Substitutions in a minibinder designed against bacterial ribose-5-phosphate isomerase B

The target was bacterial ribose-5-phosphate isomerase B, a sugar-phosphate isomerase. The site lay mainly on two helical segments and a nearby loop, and the binder was a helical protein of 83 residues.

Target sequence: MKIAIGNDHAGTDYKLAIVGLLKSMSIEITNYGTDTIDSVDYADFVHPVATDVHNDDVDFGIIICGSGNGASMTANKHQKVRCALCWTKEIVQLSREHNDANILSIPARFVSLPQALEMVKTFLDTPFEGGRHERRIEKIPCS

Starting binder sequence: GKYKYTEESLDELGEKLSDEDKTVEELLEEVVEFFDISEEEVLEILEKIFDKFGIDEEDEGFDKEMFVAFLFLVMYRLAKENQ

The two are predicted to dock like this:
Amino acid sequence: MKIAIGNDHAGTDYKLAIVGLLKSMSIEITNYGTDTIDSVDYADFVHPVATDVHNDDVDFGIIICGSGNGASMTANKHQKVRCALCWTKEIVQLSREHNDANILSIPARFVSLPQALEMVKTFLDTPFEGGRHERRIEKIPCS
Amino acid sequence: GKYKYTEESLDELGEKLSDEDKTVEELLEEVVEFFDISEEEVLEILEKIFDKFGIDEEDEGFDKEMFVAFLFLVMYRLAKENQ
Repeated sequence: MKIAIGNDHAGTDYKLAIVGLLKSMSIEITNYGTDTIDSVDYADFVHPVATDVHNDDVDFGIIICGSGNGASMTANKHQKVRCALCWTKEIVQLSREHNDANILSIPARFVSLPQALEMVKTFLDTPFEGGRHERRIEKIPCS
Repeated sequence: GKYKYTEESLDELGEKLSDEDKTVEELLEEVVEFFDISEEEVLEILEKIFDKFGIDEEDEGFDKEMFVAFLFLVMYRLAKENQ
């Protein structure tokens, strides 16, 4: 399993802890940064993650920003991306089961770090259900 | 100049911390040996992180994988402070 990960300055500590979690699960990681707390523009770190997911170069993406809205909007400009902004384990589970989400967006200012770690585990452990949901998700991309 | 700890050397420590067969004590020893600090210092940094993020390590949701995640925060904090 390969994962691309990226963040703005609000998500740096969250991203570093998530990297530790993923390494403990023997997951190959591409870390696009940022790795400091210096202010950055979220799109510069989200587009590389979304590009890797769009191109099938990784299995999933994880993006961490303050509210997660701008990051999620940025990721979802990529046609094959299904980015889910999630703030509870249950939303994460449904984003996988029903929506085949391939990027998890974590709003660092609105979830605790332990909750974010649990959300990542749930995201990676939850399979897509397929069936009626497959027809529905096929309508998401613009032509 | 460049720092005492490189991205490559920290990646090597990270691989040791990712060993599923290591106990919590063995994981702490890897950090102690790499940074040449006491176990007490590592635990003090962990306690500050746990307080900052409201973590209860006795919670059923707190497992070894989460412990490793927080050790990665300790590792990067120590690497920055010992530049």

All structures and binding outcomes below were computational estimates, and none was measured. Each variant was made from, and compared with, the best design so far, called the reference. All substitutions were in the binder.

1. E65N, A69G and F70D altered the binder's fourth helix. Glu65 had formed a salt bridge with target Lys121, Ala69 had rested on target Ala17, Leu21 and Leu117, and Phe70 on target Leu113 and Leu117. The variant came out far behind in the prediction, with no reliable placement on the target. A charge facing leucines and a helix-weakening glycine were both plausible causes.

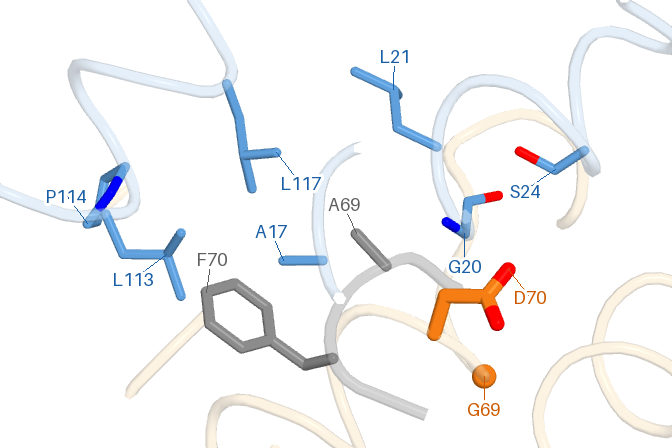
F70D and A69G near target Ala17, Leu21, Leu113 and Leu117, with old side chains gray, new ones orange and target residues blue. Throughout, dashed lines are the polar contacts of just the one model drawn; some don't hold up in repeat predictions, and the text doesn't count them.

2. E65K reversed the charge of the residue paired with target Lys121. The modelled interface improved, and this variant became the reference. Lys65 only grazed target Leu21, Ser24 and Met25. The salt bridge was evidently dispensable, although such light contacts did not explain the gain.

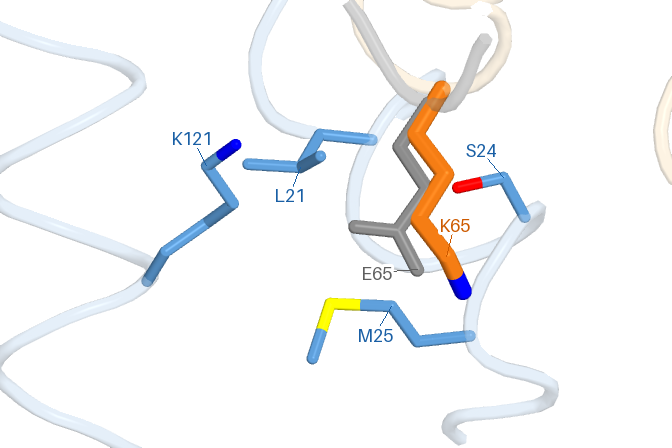
E65K with target Leu21, Ser24, Met25 and Lys121.

3. I55W, D63Q, K65H and K80L were combined. Loop residues Ile55 and Asp63 had contacted target Pro114 and Lys121, respectively; Lys65 had made only glancing contacts, and Lys80 no lasting ones. The prediction deteriorated sharply and gave no trustworthy pose. Tryptophan may have been too bulky beside the proline, but its effect was not isolated.

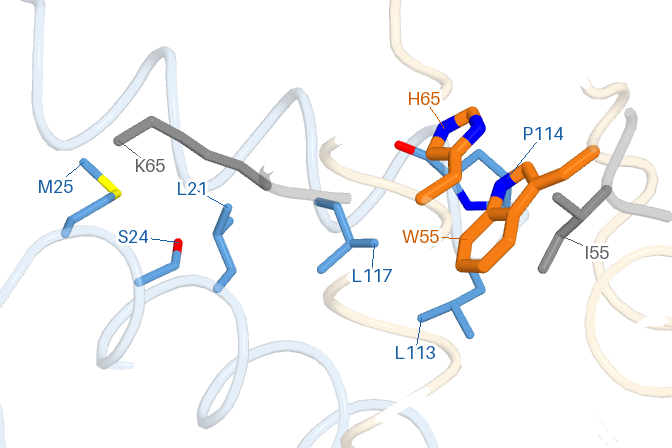
I55W and K65H, laid onto the reference pose, near target Leu21, Ser24, Met25 and Pro114.

4. S18W, F53L and K65L came next. Ser18 had hydrogen-bonded to the backbone of target Lys23, Phe53 had lain against target Asp13, Tyr14 and Leu113, and Lys65 had brushed the target. This variant fell far behind and could not be docked with confidence. Crowding at position 18 or loss of the ring at 53 could have been responsible.

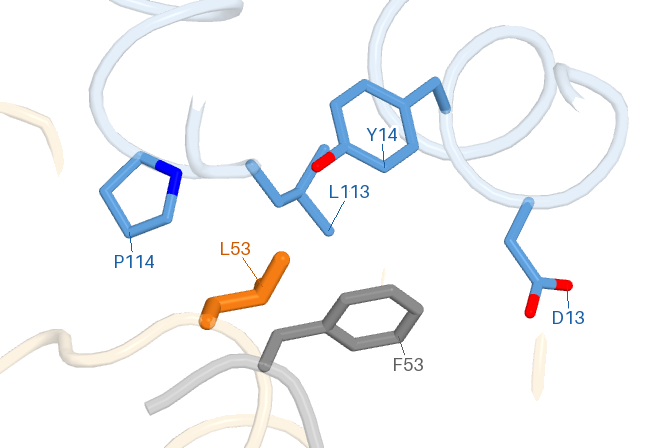
F53L, laid onto the reference pose, with target Asp13, Tyr14 and Leu113.

5. K52I replaced a third-helix lysine that had formed a salt bridge with target Asp13. The modelled interface deteriorated. Ile52 made no stable contact, and binder Leu73 lost target Leu16. New contacts from binder Lys65 to target Met25 and binder Tyr76 to the target Asp35 backbone did not compensate, suggesting that the charge pair mattered.

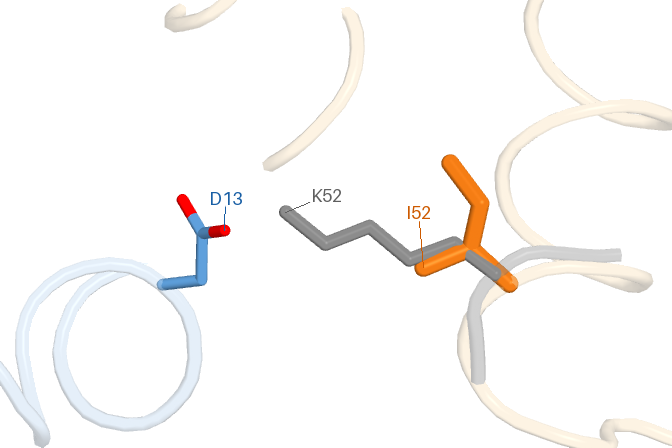
K52I beside target Asp13.

6. E7K, S18A and L73I were made together. Glu7 had no lasting target contact, Ser18 had bonded to the target Lys23 backbone, and Leu73 had touched target Asp13 and Leu16. The variant came out ahead in the prediction, and all three were retained. Lys7 stayed out of contact, Ala18 rested on Lys23, and Ile73 met Asp13 and Ala17. Binder Lys65 and Val68 gained packing, while the Asp63 salt bridge and the contact of Ala69 with target Leu117 lapsed. Branched isoleucine may have fitted better, though no substitution could be credited alone.

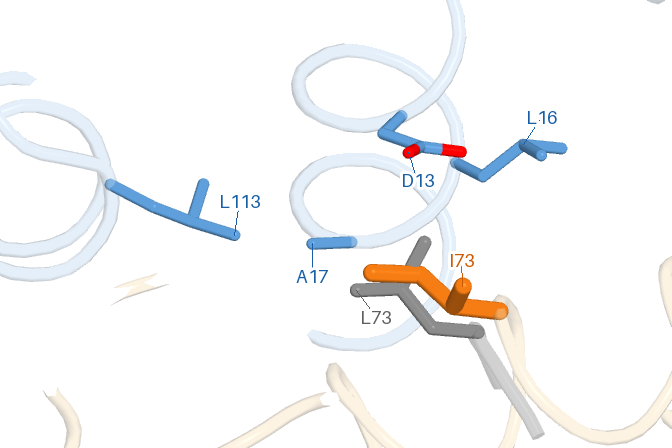
L73I with target Asp13, Leu16, Ala17 and Leu113.

7. K80R changed a fourth-helix residue that had no persistent target contact. The modelled interface improved, and arginine was carried forward. Arg80 just reached target Asp35, while binder Ala69 lost target Leu21. The broad, positively charged guanidinium group may have suited this acidic loop, but the contact was tenuous.

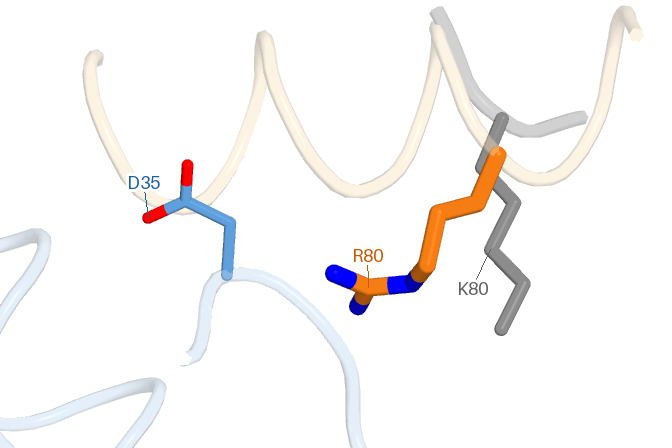
K80R near target Asp35.

8. K52R exchanged the lysine paired with target Asp13 for another basic residue. The prediction was essentially unchanged, and Lys52 stayed. Arg52 kept the salt bridge. Together with variant 5, this suggested that positive charge mattered more here than side-chain shape.

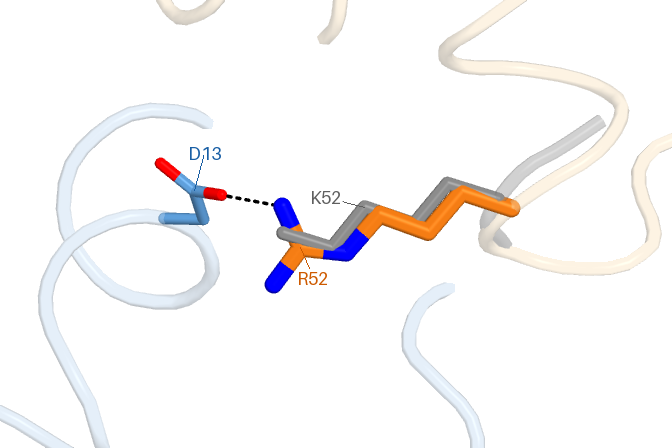
K52R beside target Asp13.

9. Y5I, V31I, D51E and F70Y were combined. Of the old residues, only Phe70 had a steady target contact, with Leu113. The variant came out ahead in the prediction and became the reference. Tyr70 covered both target Leu113 and Leu117, and binder Ala69 regained target Leu21 and Leu117, although Val68 lost target Gly20. Fuller coverage of the leucines was a likely explanation, but the other three substitutions could have acted indirectly.

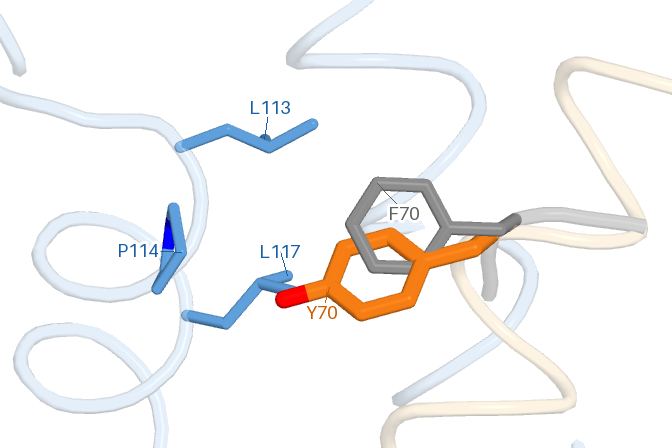
F70Y with target Leu113, Pro114 and Leu117.

10. E20A, I55L, F72Y and I73L followed. Glu20 had skimmed target Ser24, and Ile55 had touched target Pro114; Phe72 had covered target Val19, Gly20 and Lys23, and Ile73 target Asp13 and Ala17. The modelled interface deteriorated greatly. Ala20 made no steady contact, but the other three kept their partners, and binder Asp63 and Val68 even gained some. The contacts did not account for the decline.

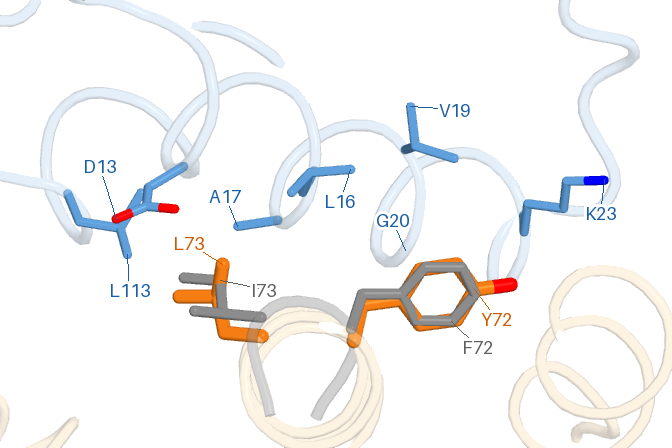
F72Y and I73L with target Asp13, Ala17, Val19, Gly20 and Lys23.

11. D63G, F72G and Y76F altered residues that had, respectively, grazed target Lys121, covered target Val19 to Lys23, and rested on target Leu16. In the prediction this variant trailed far behind, with no dependable pose. Glycine at 72 probably stripped away a broad packing surface and loosened the helix, though it was not tested alone.

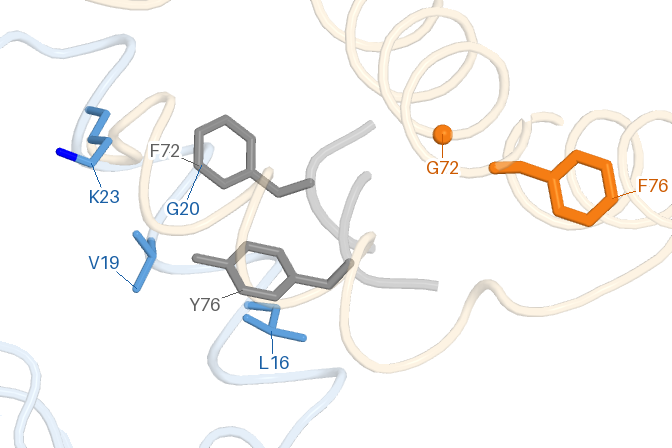
Y76F and F72G, laid onto the reference pose, with target Leu16, Val19, Gly20 and Lys23.

12. I73T placed a smaller, polar side chain where isoleucine had met target Asp13 and Ala17. A large deterioration of the modelled interface followed. Thr73 hydrogen-bonded to the backbone of both residues but packed only against Asp13; binder Asp63 and Arg77 gained salt bridges to target Lys121 and Asp13. These polar gains apparently could not replace nonpolar packing at this position.

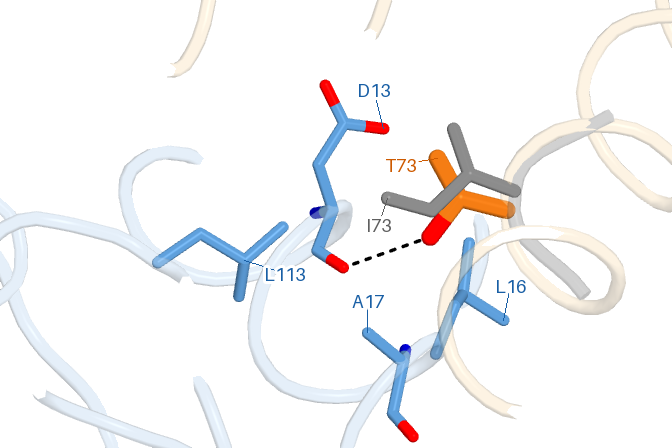
I73T with target Asp13, Leu16, Ala17 and Leu113.

13. Y70L, F72L, I73F and R80N remodelled the fourth helix. Tyr70 had covered target Leu113 and Leu117, Phe72 and Ile73 had lined the target helix from Asp13 to Lys23, and Arg80 had brushed target Asp13, Leu16 and Asp35. The variant came out far behind in the prediction, its placement uncertain. Removing two rings and adding one elsewhere may have spoiled the fit despite keeping this face hydrophobic.

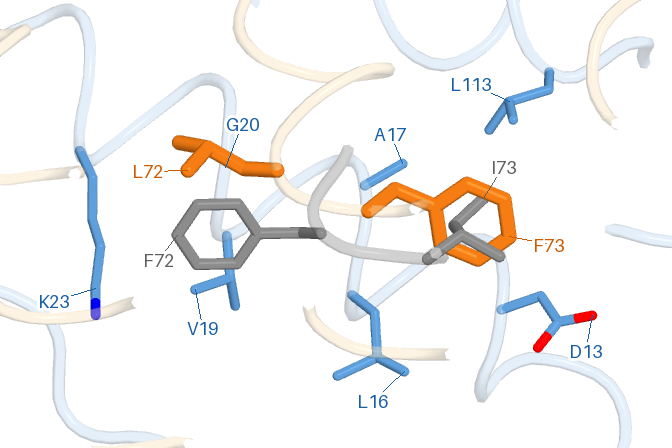
I73F and F72L with target Asp13, Ala17, Val19, Gly20 and Lys23.

14. E15D, L27A and F53Y were introduced together. Glu15 had paired with target Lys23, Leu27 had no steady target contact, and Phe53 had lain against target Asp13, Tyr14 and Leu113. The modelled interface improved, and all three were kept. Tyr53 preserved the packing and added a hydrogen bond to Asp13. Asp15 held its salt bridge, now joined by binder Asp11, while Lys65 lost target Met25. Either new polar interaction could have contributed.

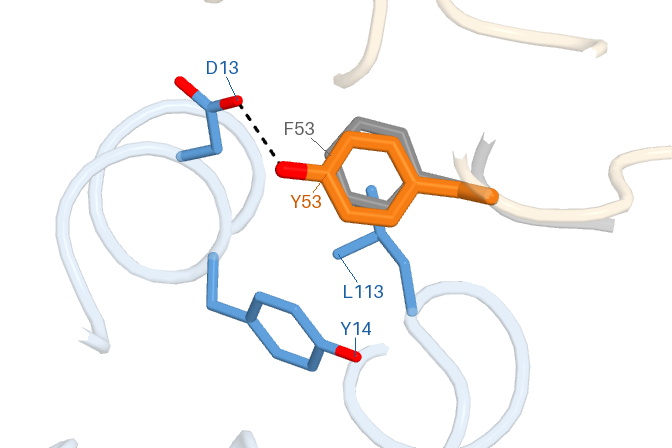
F53Y with target Asp13, Tyr14 and Leu113.

15. Y53L, K65R, F72Y and R77Y were combined. Tyr53 and Arg77 had both bonded to target Asp13, Lys65 had touched target Ser24, and Phe72 had covered target Val19, Gly20 and Lys23. The prediction put this variant far behind. Leu53 only skimmed target Tyr14 and Leu113, and Tyr77 had no stable partner. Tyr72 kept the old contacts, and Arg65 added target Met25 and a bond to the Ser24 backbone. Losing partners for Asp13 was a plausible cause.

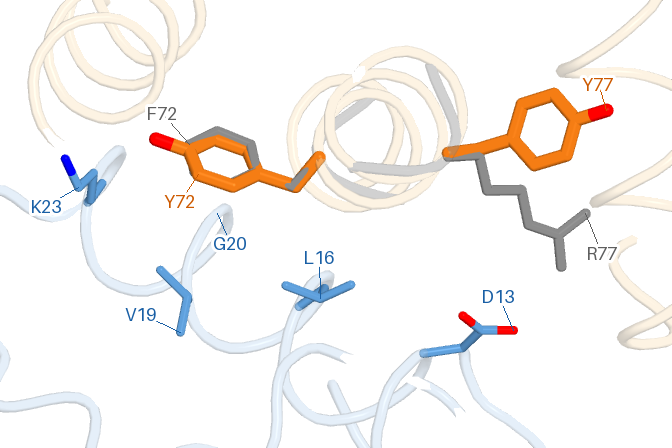
F72Y and R77Y with target Asp13, Val19, Gly20 and Lys23.

16. The substitutions were A18G, V24I, Y53F and M66F. Ala18 had rested on target Lys23, Val24 had no steady target contact, Tyr53 had bonded to target Asp13, and Met66 had touched target Pro114 and Leu117. The modelled interface deteriorated severely. Gly18 was left with faint contacts, Phe53 lacked the hydrogen bond, and Phe66 exchanged Pro114 for target Leu21 and Lys121. Binder Lys65 lost target Ser24, and Arg80 lost a bond to the target Asp35 backbone. Several losses probably added up, since earlier references had tolerated Phe53.

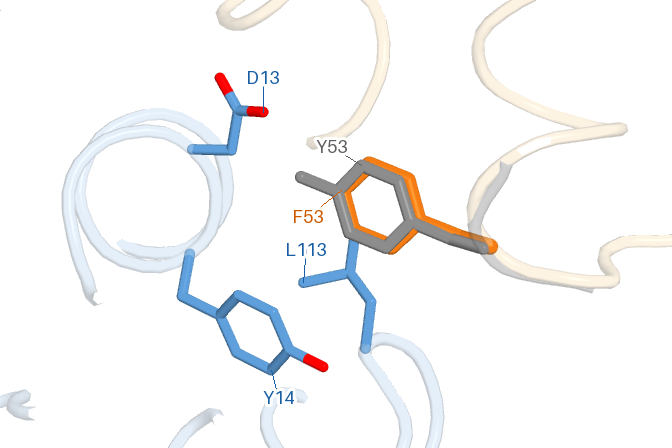
Y53F with target Asp13, Tyr14 and Leu113.

17. D56N neutralized a loop residue with no lasting target contact. The variant came out about level in the prediction, and Asp56 stayed. Asn56 also lacked a partner, consistent with a position outside the interface.

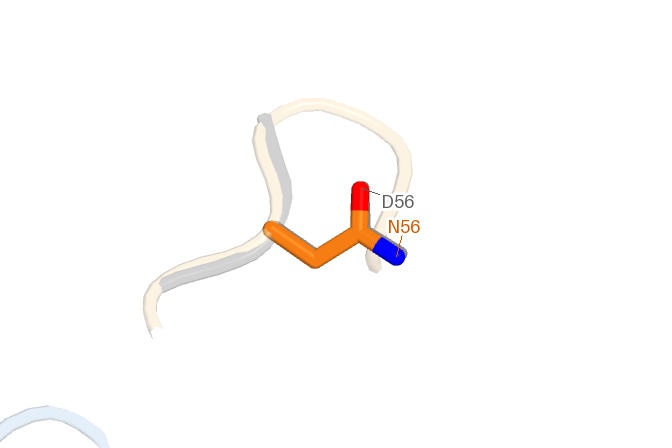
D56N, with no target residue close enough to be drawn.

Variant 14 was the best design overall, with a confidently modelled interface predicted to be far better than that of the start.

Final binder sequence: GKYKITKESLDELGDKLADEDKTVEEALEEIVEFFDISEEEVLEILEKIFEKYGIDEEDEGFDKKMFVAYLFIVMYRLARENQ

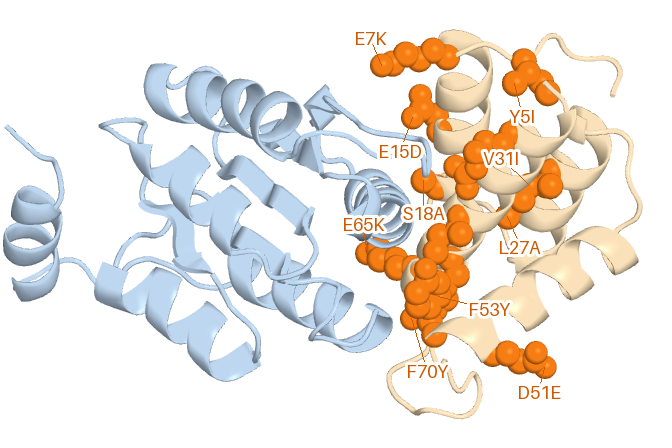
The final complex, with the target pale blue, the binder pale orange and side chains that differ from the start as orange spheres.

The predictions favored a largely nonpolar fourth helix on the binder: small Ala69 against target Ala17, Leu21 and Leu117, aromatic Tyr70 on target Leu113 and Leu117, Phe72 over target Gly20, aliphatic Ile73 on target Ala17, and Tyr76 on target Leu16. Binder Ile55 and Met66 covered target Pro114. Around this core, they favored positive charge or a hydrogen-bond donor facing target Asp13 (Lys52, Tyr53, Arg77), arginine at 80 near target Asp35, and acidic residues at 11 and 15 with small Ala18 beside target Lys23. Lysine was preferred to glutamate at 65, and salt bridges to target Lys121 were unnecessary.

The clearest things to avoid, as predicted from single substitutions, were a small polar residue at 73 and loss of the positive charge at 52. Glycine in the contacting helices, removal of the rings at 53, 70 or 72, tyrosine at 72, and larger aromatics at 18, 55, 66 or 73 were also disfavored, but only in combinations that left their individual costs uncertain.